The target is a DUF1844 domain-containing protein from an Actinomycetes bacterium.

Target sequence: MTNIEETPQDEPFADGDEVDALRRELADADPGVVISNHCYGLFELAAVYLSEMPPRLNAAQVAIDALAALVETMGDRLGEAQVPLNEALAQLRLAWVQLSAVPSPDPKSGAATEGTSEVAPD

Starting nanobody, numbered sequentially along the chain: QVQLQESGGGLVQPGGSLRLSCAASGSFLGIYDVGWYRQAPGKQREQVATITSGGSTNYADSVKGRFTISRDNAKNTVYLQMNSLKPEDTAVYYCNAIIYIDDIKLYESWGQGTQVTVSS

A model of the two together, with the target as the first chain:
Amino acid sequence: MTNIEETPQDEPFADGDEVDALRRELADADPGVVISNHCYGLFELAAVYLSEMPPRLNAAQVAIDALAALVETMGDRLGEAQVPLNEALAQLRLAWVQLSAVPSPDPKSGAATEGTSEVAPD
Amino acid sequence: QVQLQESGGGLVQPGGSLRLSCAASGSFLGIYDVGWYRQAPGKQREQVATITSGGSTNYADSVKGRFTISRDNAKNTVYLQMNSLKPEDTAVYYCNAIIYIDDIKLYESWGQGTQVTVSS
């Protein structure tokens, strides 16, 4: 006589219930709110690039352009986030322009009209 | 919008302690300068403590030595440890997150506040 075989616990660890709950939470979320959170991620990415020493102007421009595209395309579908995101975008652009106008530390010429700031002075 | 959630307020006796938390969702709080402010009824909101993204702290004179602001970036949370509480610390405490590039304010957000009451 053999002991009853141990029952392998193939029982789900409630994964199906948790996945279904997560799917419902996403399905019930306002897409404008979800997308606005991604937009704040792009804002923060741009801010990180601009705060580097020296500022990473080209990288920041990539993040700013992506944010601008989402904000422009979504428009009022961003709901309550539309105004603050447009304000944040404007401030990012102002900061970018201000940082790009800082004179380059070009050792050859202080009179050269470079027109853009350098990312890293050596 | 950066969504700041304060917690940890409540009623405490004089000499007691509380720890306030300011947590963010949908943002990386570690790149912001964060501050705790408070407003008692009929008074102006006043700065209590601030911590920069680089970790530098500043305190109002009335709380120095009793309050400590700290940052845990892994938990995306800023704390205010309040020790030796006095009745004059009674107020609504607000969290503020702000980011500057040079003198340009890129963004600022406020929490909804948490009540701290110090009373016998």

All structures and interface effects described here are computational predictions, not measurements.

What happens when the nanobody's CDR3 loop changes isoleucine 99 to valine and isoleucine 101 to asparagine? The pair is predicted to be strongly deleterious. In the starting design, Ile99 rests on the target's Phe43, and Ile101 lies among its Leu50, Ser51, Ala95 and Leu99. A polar amide may suit that mostly oily patch poorly, but the variant cannot be placed reliably, so its contacts are unknown.

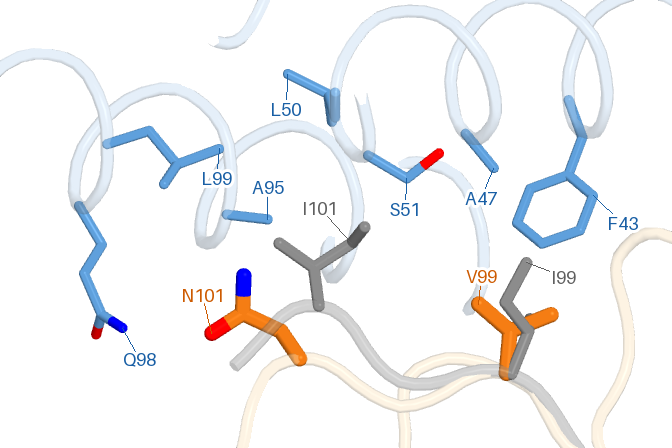
Isoleucine 99 to valine and isoleucine 101 to asparagine, with old side chains gray, new ones orange, and target residues including Phe43 and Leu50 blue. The close-ups each come from a single predicted structure, whose polar contacts are dashed; the text counts only contacts that most of the models share.

How about serine 27 to glycine, in CDR1, with isoleucine 101 to valine? This variant is predicted to be neutral, so the start remains the incumbent. Position 27 only grazes target Glu44 either way. Valine gives up target Ser51 but keeps Leu50, Ala95 and Leu99, perhaps the hydrophobic contacts that matter. Nearby, binder Asp102 gains a hydrogen bond to target Gln98, while binder Ile104 loses its packing against Gln91.

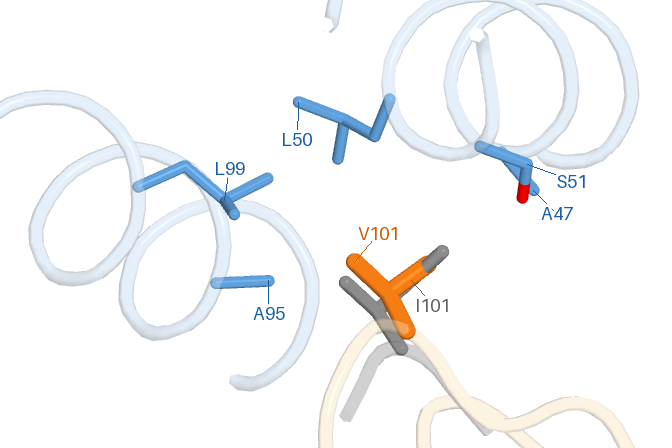
Isoleucine 101 to valine beside target Leu50, Ala95 and Leu99.

What comes of changing tyrosine 32 to phenylalanine and leucine 106 to serine? The predicted effect is severely deleterious. In the incumbent, Tyr32 hydrogen-bonds to target Glu44, and Leu106 nestles among the target's Phe43, Ala47, Gln91 and Leu92. Phenylalanine lacks the bonding hydroxyl, and serine is small and polar. Either loss could matter, and no dependable complex emerges to inspect.

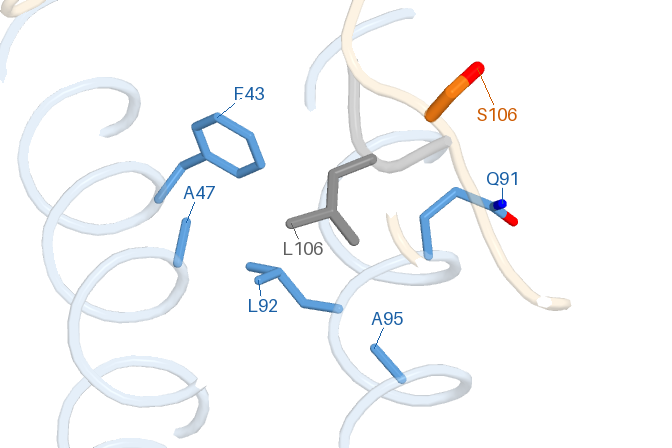
Leucine 106 to serine among target Phe43, Ala47 and Leu92.

And isoleucine 31 to glutamate, tyrosine 32 to glycine, leucine 106 to aspartate and tyrosine 107 to isoleucine? Together they are predicted to be highly deleterious, and the binding geometry becomes uncertain. The incumbent's Ile31 touches target Glu44 and Val48, while its Tyr107 meets target Tyr40 and Phe43. Plausible costs include repulsion from Glu44, a buried charge at 106 and the removal of two aromatic rings.

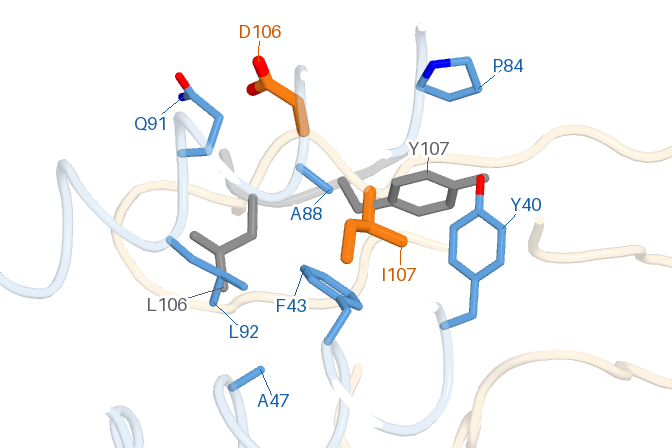
Leucine 106 to aspartate and tyrosine 107 to isoleucine near target Tyr40, Phe43 and Leu92.

How do serine 27 to arginine and aspartate 102 to isoleucine fare? They are predicted to be strongly deleterious. Both original residues merely brush the target. Arg27 now forms a salt bridge with target Glu44, leans on Tyr40 and hydrogen-bonds to the Asn37 backbone, while Ile102 packs against target Gln98 and Leu99. However, the backbone of binder Phe28 loses its hydrogen bond to Glu44, which may outweigh those gains.

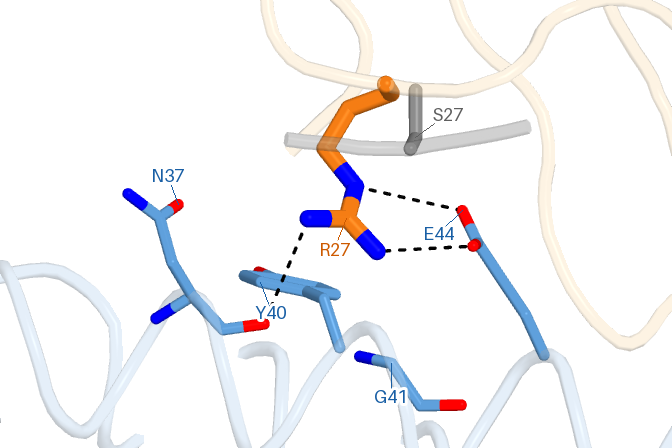
Serine 27 to arginine beside target Asn37, Tyr40 and Glu44.

What if the changes are isoleucine 31 to aspartate and aspartate 103 to histidine? A large deleterious effect is predicted, with no trustworthy placement of the nanobody. Binder Asp103 hardly reaches target Gln98, so suspicion falls more on position 31, where an acid replaces a hydrophobic contact beside the target's negatively charged Glu44.

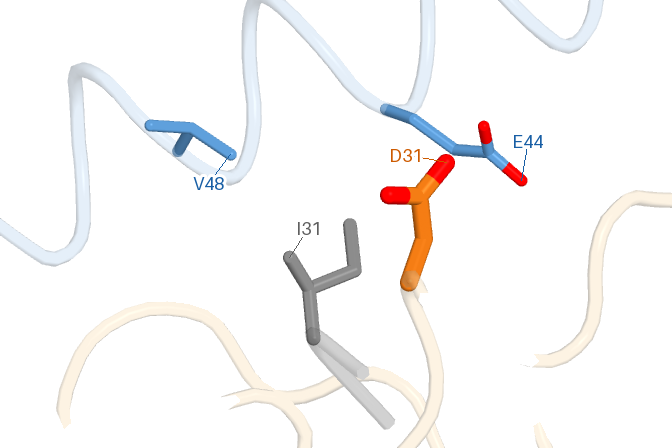
Isoleucine 31 to aspartate next to target Glu44 and Val48.

Where do isoleucine 101 to threonine and tyrosine 107 to aspartate lead? This pairing is also predicted to be severely deleterious. Its contacts are unresolved, but threonine would bring a hydroxyl to the patch around target Leu50, and aspartate would offer a charge where the target's Tyr40 and Phe43 previously met a ring.

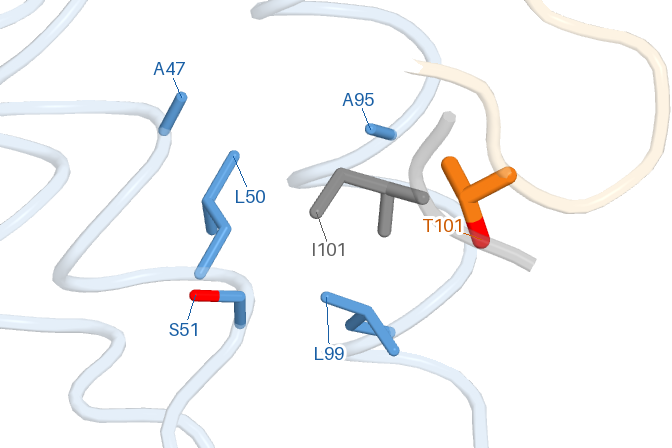
Isoleucine 101 to threonine near target Leu50, Ala95 and Leu99.

What about isoleucine 101 to alanine, aspartate 103 to glutamine, isoleucine 104 to valine and tyrosine 107 to tryptophan? The combination is predicted to be beneficial and becomes the incumbent. Trp107 keeps target Tyr40 and Phe43, and its larger ring also reaches Pro84 and Ala88. Ala101 retains only target Leu50, and Val104 holds target Gln91, Leu94 and Ala95 while releasing Gln98. Gln103 makes no lasting contact, but binder Asp102 now settles against target Leu99. Broader aromatic packing may explain the gain, though no single change can claim it.

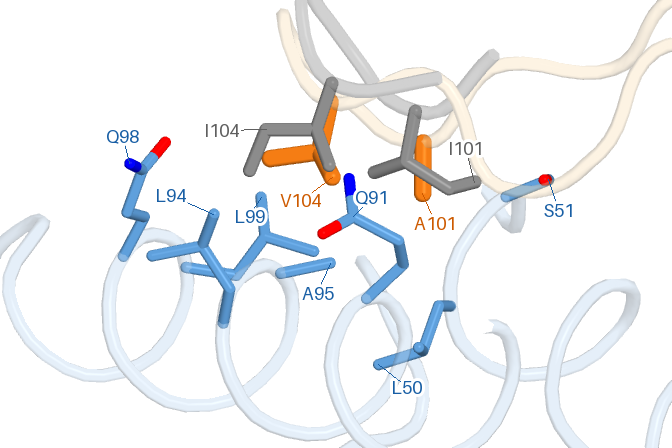
Isoleucine 101 to alanine and isoleucine 104 to valine against target Leu50, Leu94 and Ala95.

How does this incumbent respond to isoleucine 31 to tyrosine, alanine 101 to leucine, leucine 106 to phenylalanine and tryptophan 107 to phenylalanine? The set is predicted to be strongly deleterious, leaving no well-defined complex. Rings at 31 and 106 might crowd the target around Val48 and Ala47, while the smaller ring at 107 might fall short of Pro84 and Ala88. Being hydrophobic is apparently not enough without the shape to match.

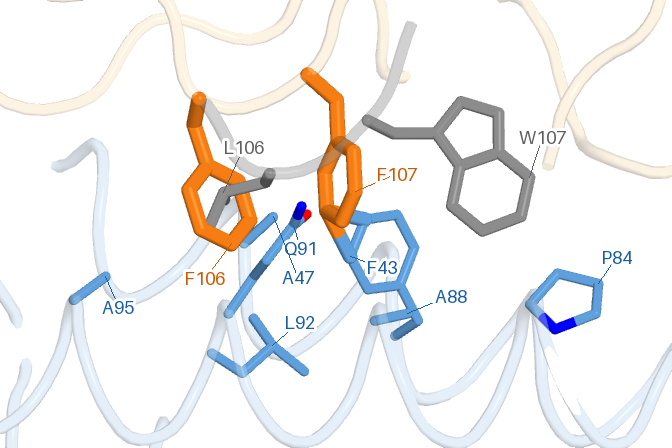
Leucine 106 to phenylalanine and tryptophan 107 to phenylalanine near target Phe43, Ala47 and Ala88.

What follows from phenylalanine 28 to tyrosine with tryptophan 107 to valine? The prediction is highly deleterious, and the nanobody's position is uncertain. Residue 28 bonds to target Glu44 through its backbone, which tyrosine could do too. The likelier cost is that valine cannot span the target surface from Tyr40 and Phe43 to Pro84 and Ala88.

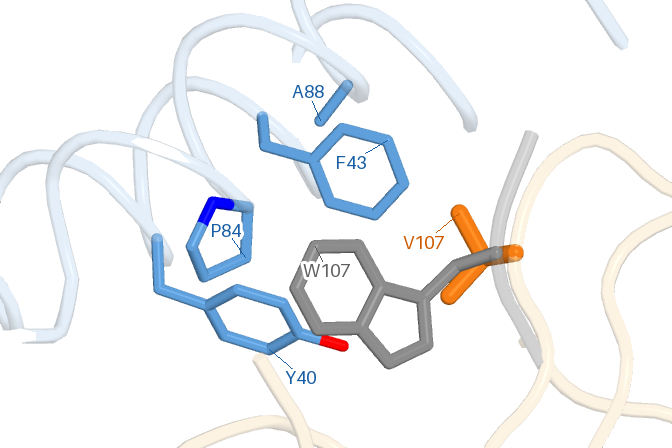
Tryptophan 107 to valine facing target Tyr40, Phe43, Pro84 and Ala88.

And phenylalanine 28 to leucine with valine 104 to methionine? These are predicted to be deleterious. Leu28 preserves the backbone bond, but the longer Met104 trades target Gln91 and Leu94 for Gln98 and Leu99. Binder Leu106 also loses target Leu92, and Trp107 loses target Tyr40. New contacts from binder Ser27, Ile99 and Trp107 to target Glu44, Ala47 and Glu87, respectively, seem not to compensate.

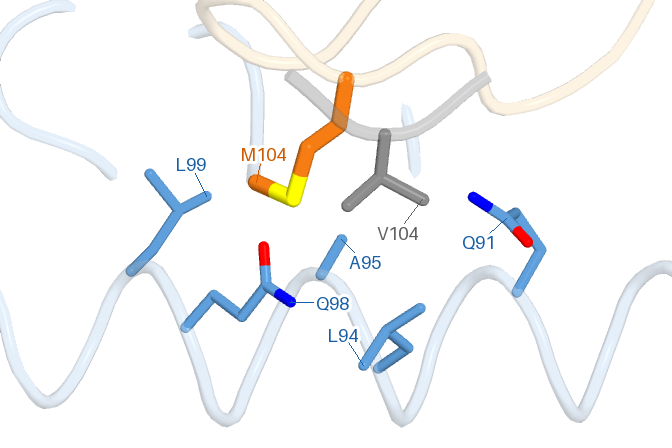
Valine 104 to methionine beside target Gln91, Ala95 and Gln98.

What is the effect of isoleucine 31 to leucine, aspartate 102 to alanine, glutamine 103 to aspartate and valine 104 to arginine? It is predicted to be severely deleterious. Arg104 hydrogen-bonds to target Gln91 and Gln98, Ala102 adds packing and a backbone bond to Gln98, and position 103 stays free. Yet Leu31 loses target Glu44, and binder Lys105 loses its backbone bond to Gln91. Again, extra contacts may be poor payment for an existing backbone bond.

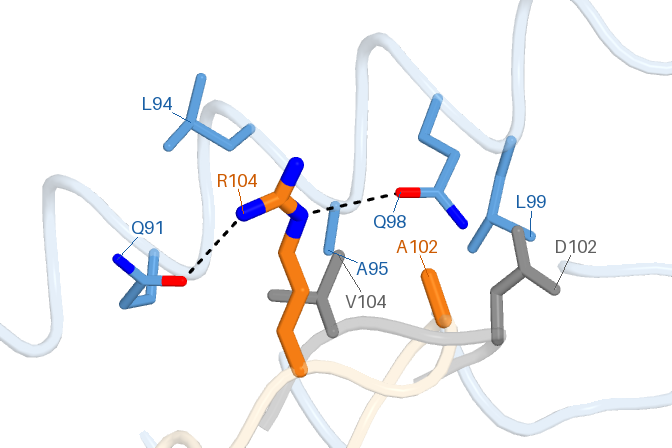
Valine 104 to arginine and aspartate 102 to alanine along target Gln91, Ala95 and Gln98.

How does serine 27 to glycine do alongside phenylalanine 28 to methionine? The variant is predicted to be beneficial, and both changes carry forward. Gly27 still only skims target Glu44, and Met28 keeps the same backbone bond to it. The contacts do not explain the gain, although more flexible residues might let CDR1 settle more comfortably.

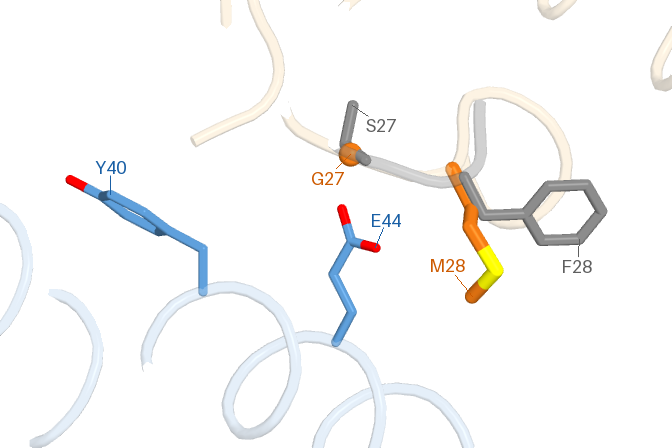
Serine 27 to glycine and phenylalanine 28 to methionine near target Tyr40 and Glu44.

What happens with methionine 28 to phenylalanine and tryptophan 107 to tyrosine? Restoring these starting residues is predicted to be deleterious. The backbone bond at 28 survives, but Tyr107 touches only target Phe43, and binder Val104 loses target Gln91. That fits a preference for the larger ring, though position 28 may contribute.

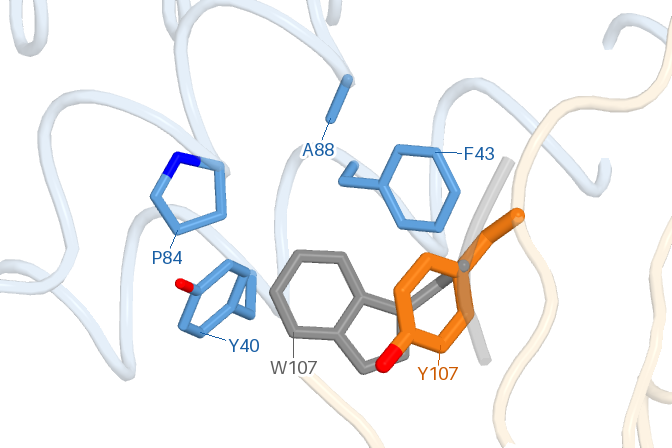
Tryptophan 107 to tyrosine beside target Tyr40, Phe43, Pro84 and Ala88.

What about methionine 28 to asparagine, alanine 101 to histidine, aspartate 102 to methionine and lysine 105 to leucine? Their predicted effect is strongly deleterious. The backbone bonds at 28 and 105 persist, but the nanobody shifts. His101 leaves target Leu50 to hydrogen-bond with the Ser51 and Glu52 backbones, and Met102 reaches beyond target Leu99 to the target's Met53, Pro55, Val102 and Pro105. Meanwhile, binder Tyr32 loses target Glu44 and binder Ile31 loses Val48, suggesting that the new CDR3 contacts come at CDR1's expense.

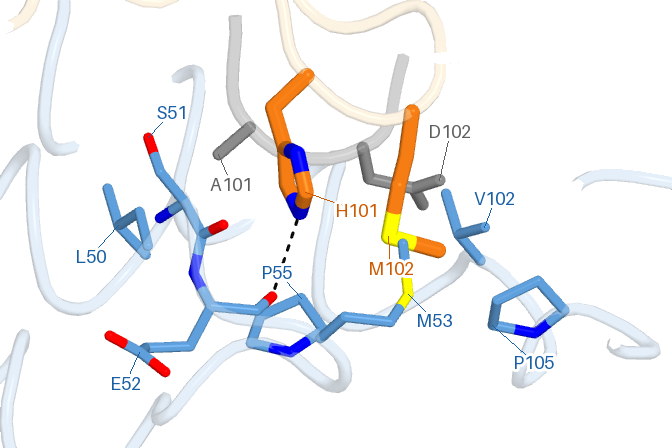
Alanine 101 to histidine and aspartate 102 to methionine near target Ser51, Glu52 and Met53.

The best design therefore combines serine 27 to glycine, phenylalanine 28 to methionine, isoleucine 101 to alanine, aspartate 103 to glutamine, isoleucine 104 to valine and tyrosine 107 to tryptophan. Relative to the start, the set is predicted to be strongly beneficial, with a confidently modelled interface.

Final sequence: QVQLQESGGGLVQPGGSLRLSCAASGGMLGIYDVGWYRQAPGKQREQVATITSGGSTNYADSVKGRFTISRDNAKNTVYLQMNSLKPEDTAVYYCNAIIYADQVKLWESWGQGTQVTVSS

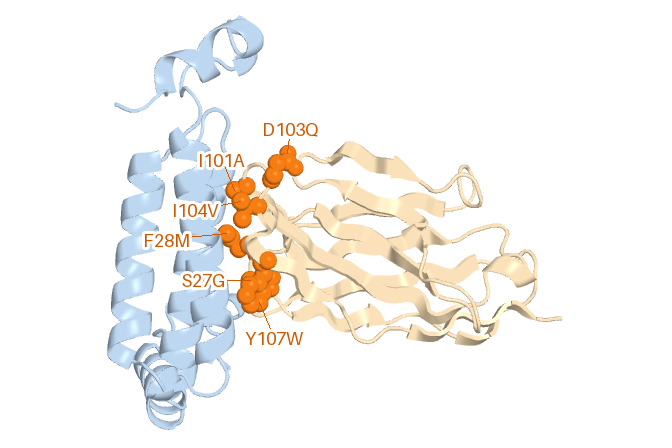
The final complex, with the target pale blue, the binder pale orange and side chains that differ from the start as orange spheres.

The predictions favor a binder that covers this target's helices with well-fitted hydrophobic side chains, though every preference is inferred from changes made in groups. In CDR3, that means tryptophan at 107 across target Tyr40, Phe43, Pro84 and Ala88, leucine at 106 against Ala47 and Leu92, and compact nonpolar residues at 101 and 104. In CDR1, it means isoleucine at 31 on target Val48 and tyrosine at 32 bonded to Glu44, with glycine and methionine paired at 27 and 28.

The predictions also favor keeping the backbone hydrogen bonds from binder 28 to target Glu44 and from binder 105 to target Gln91. They argue against acids at 31, 106 or 107, a smaller side chain at 107, and long side chains that gain contacts by displacing these anchors.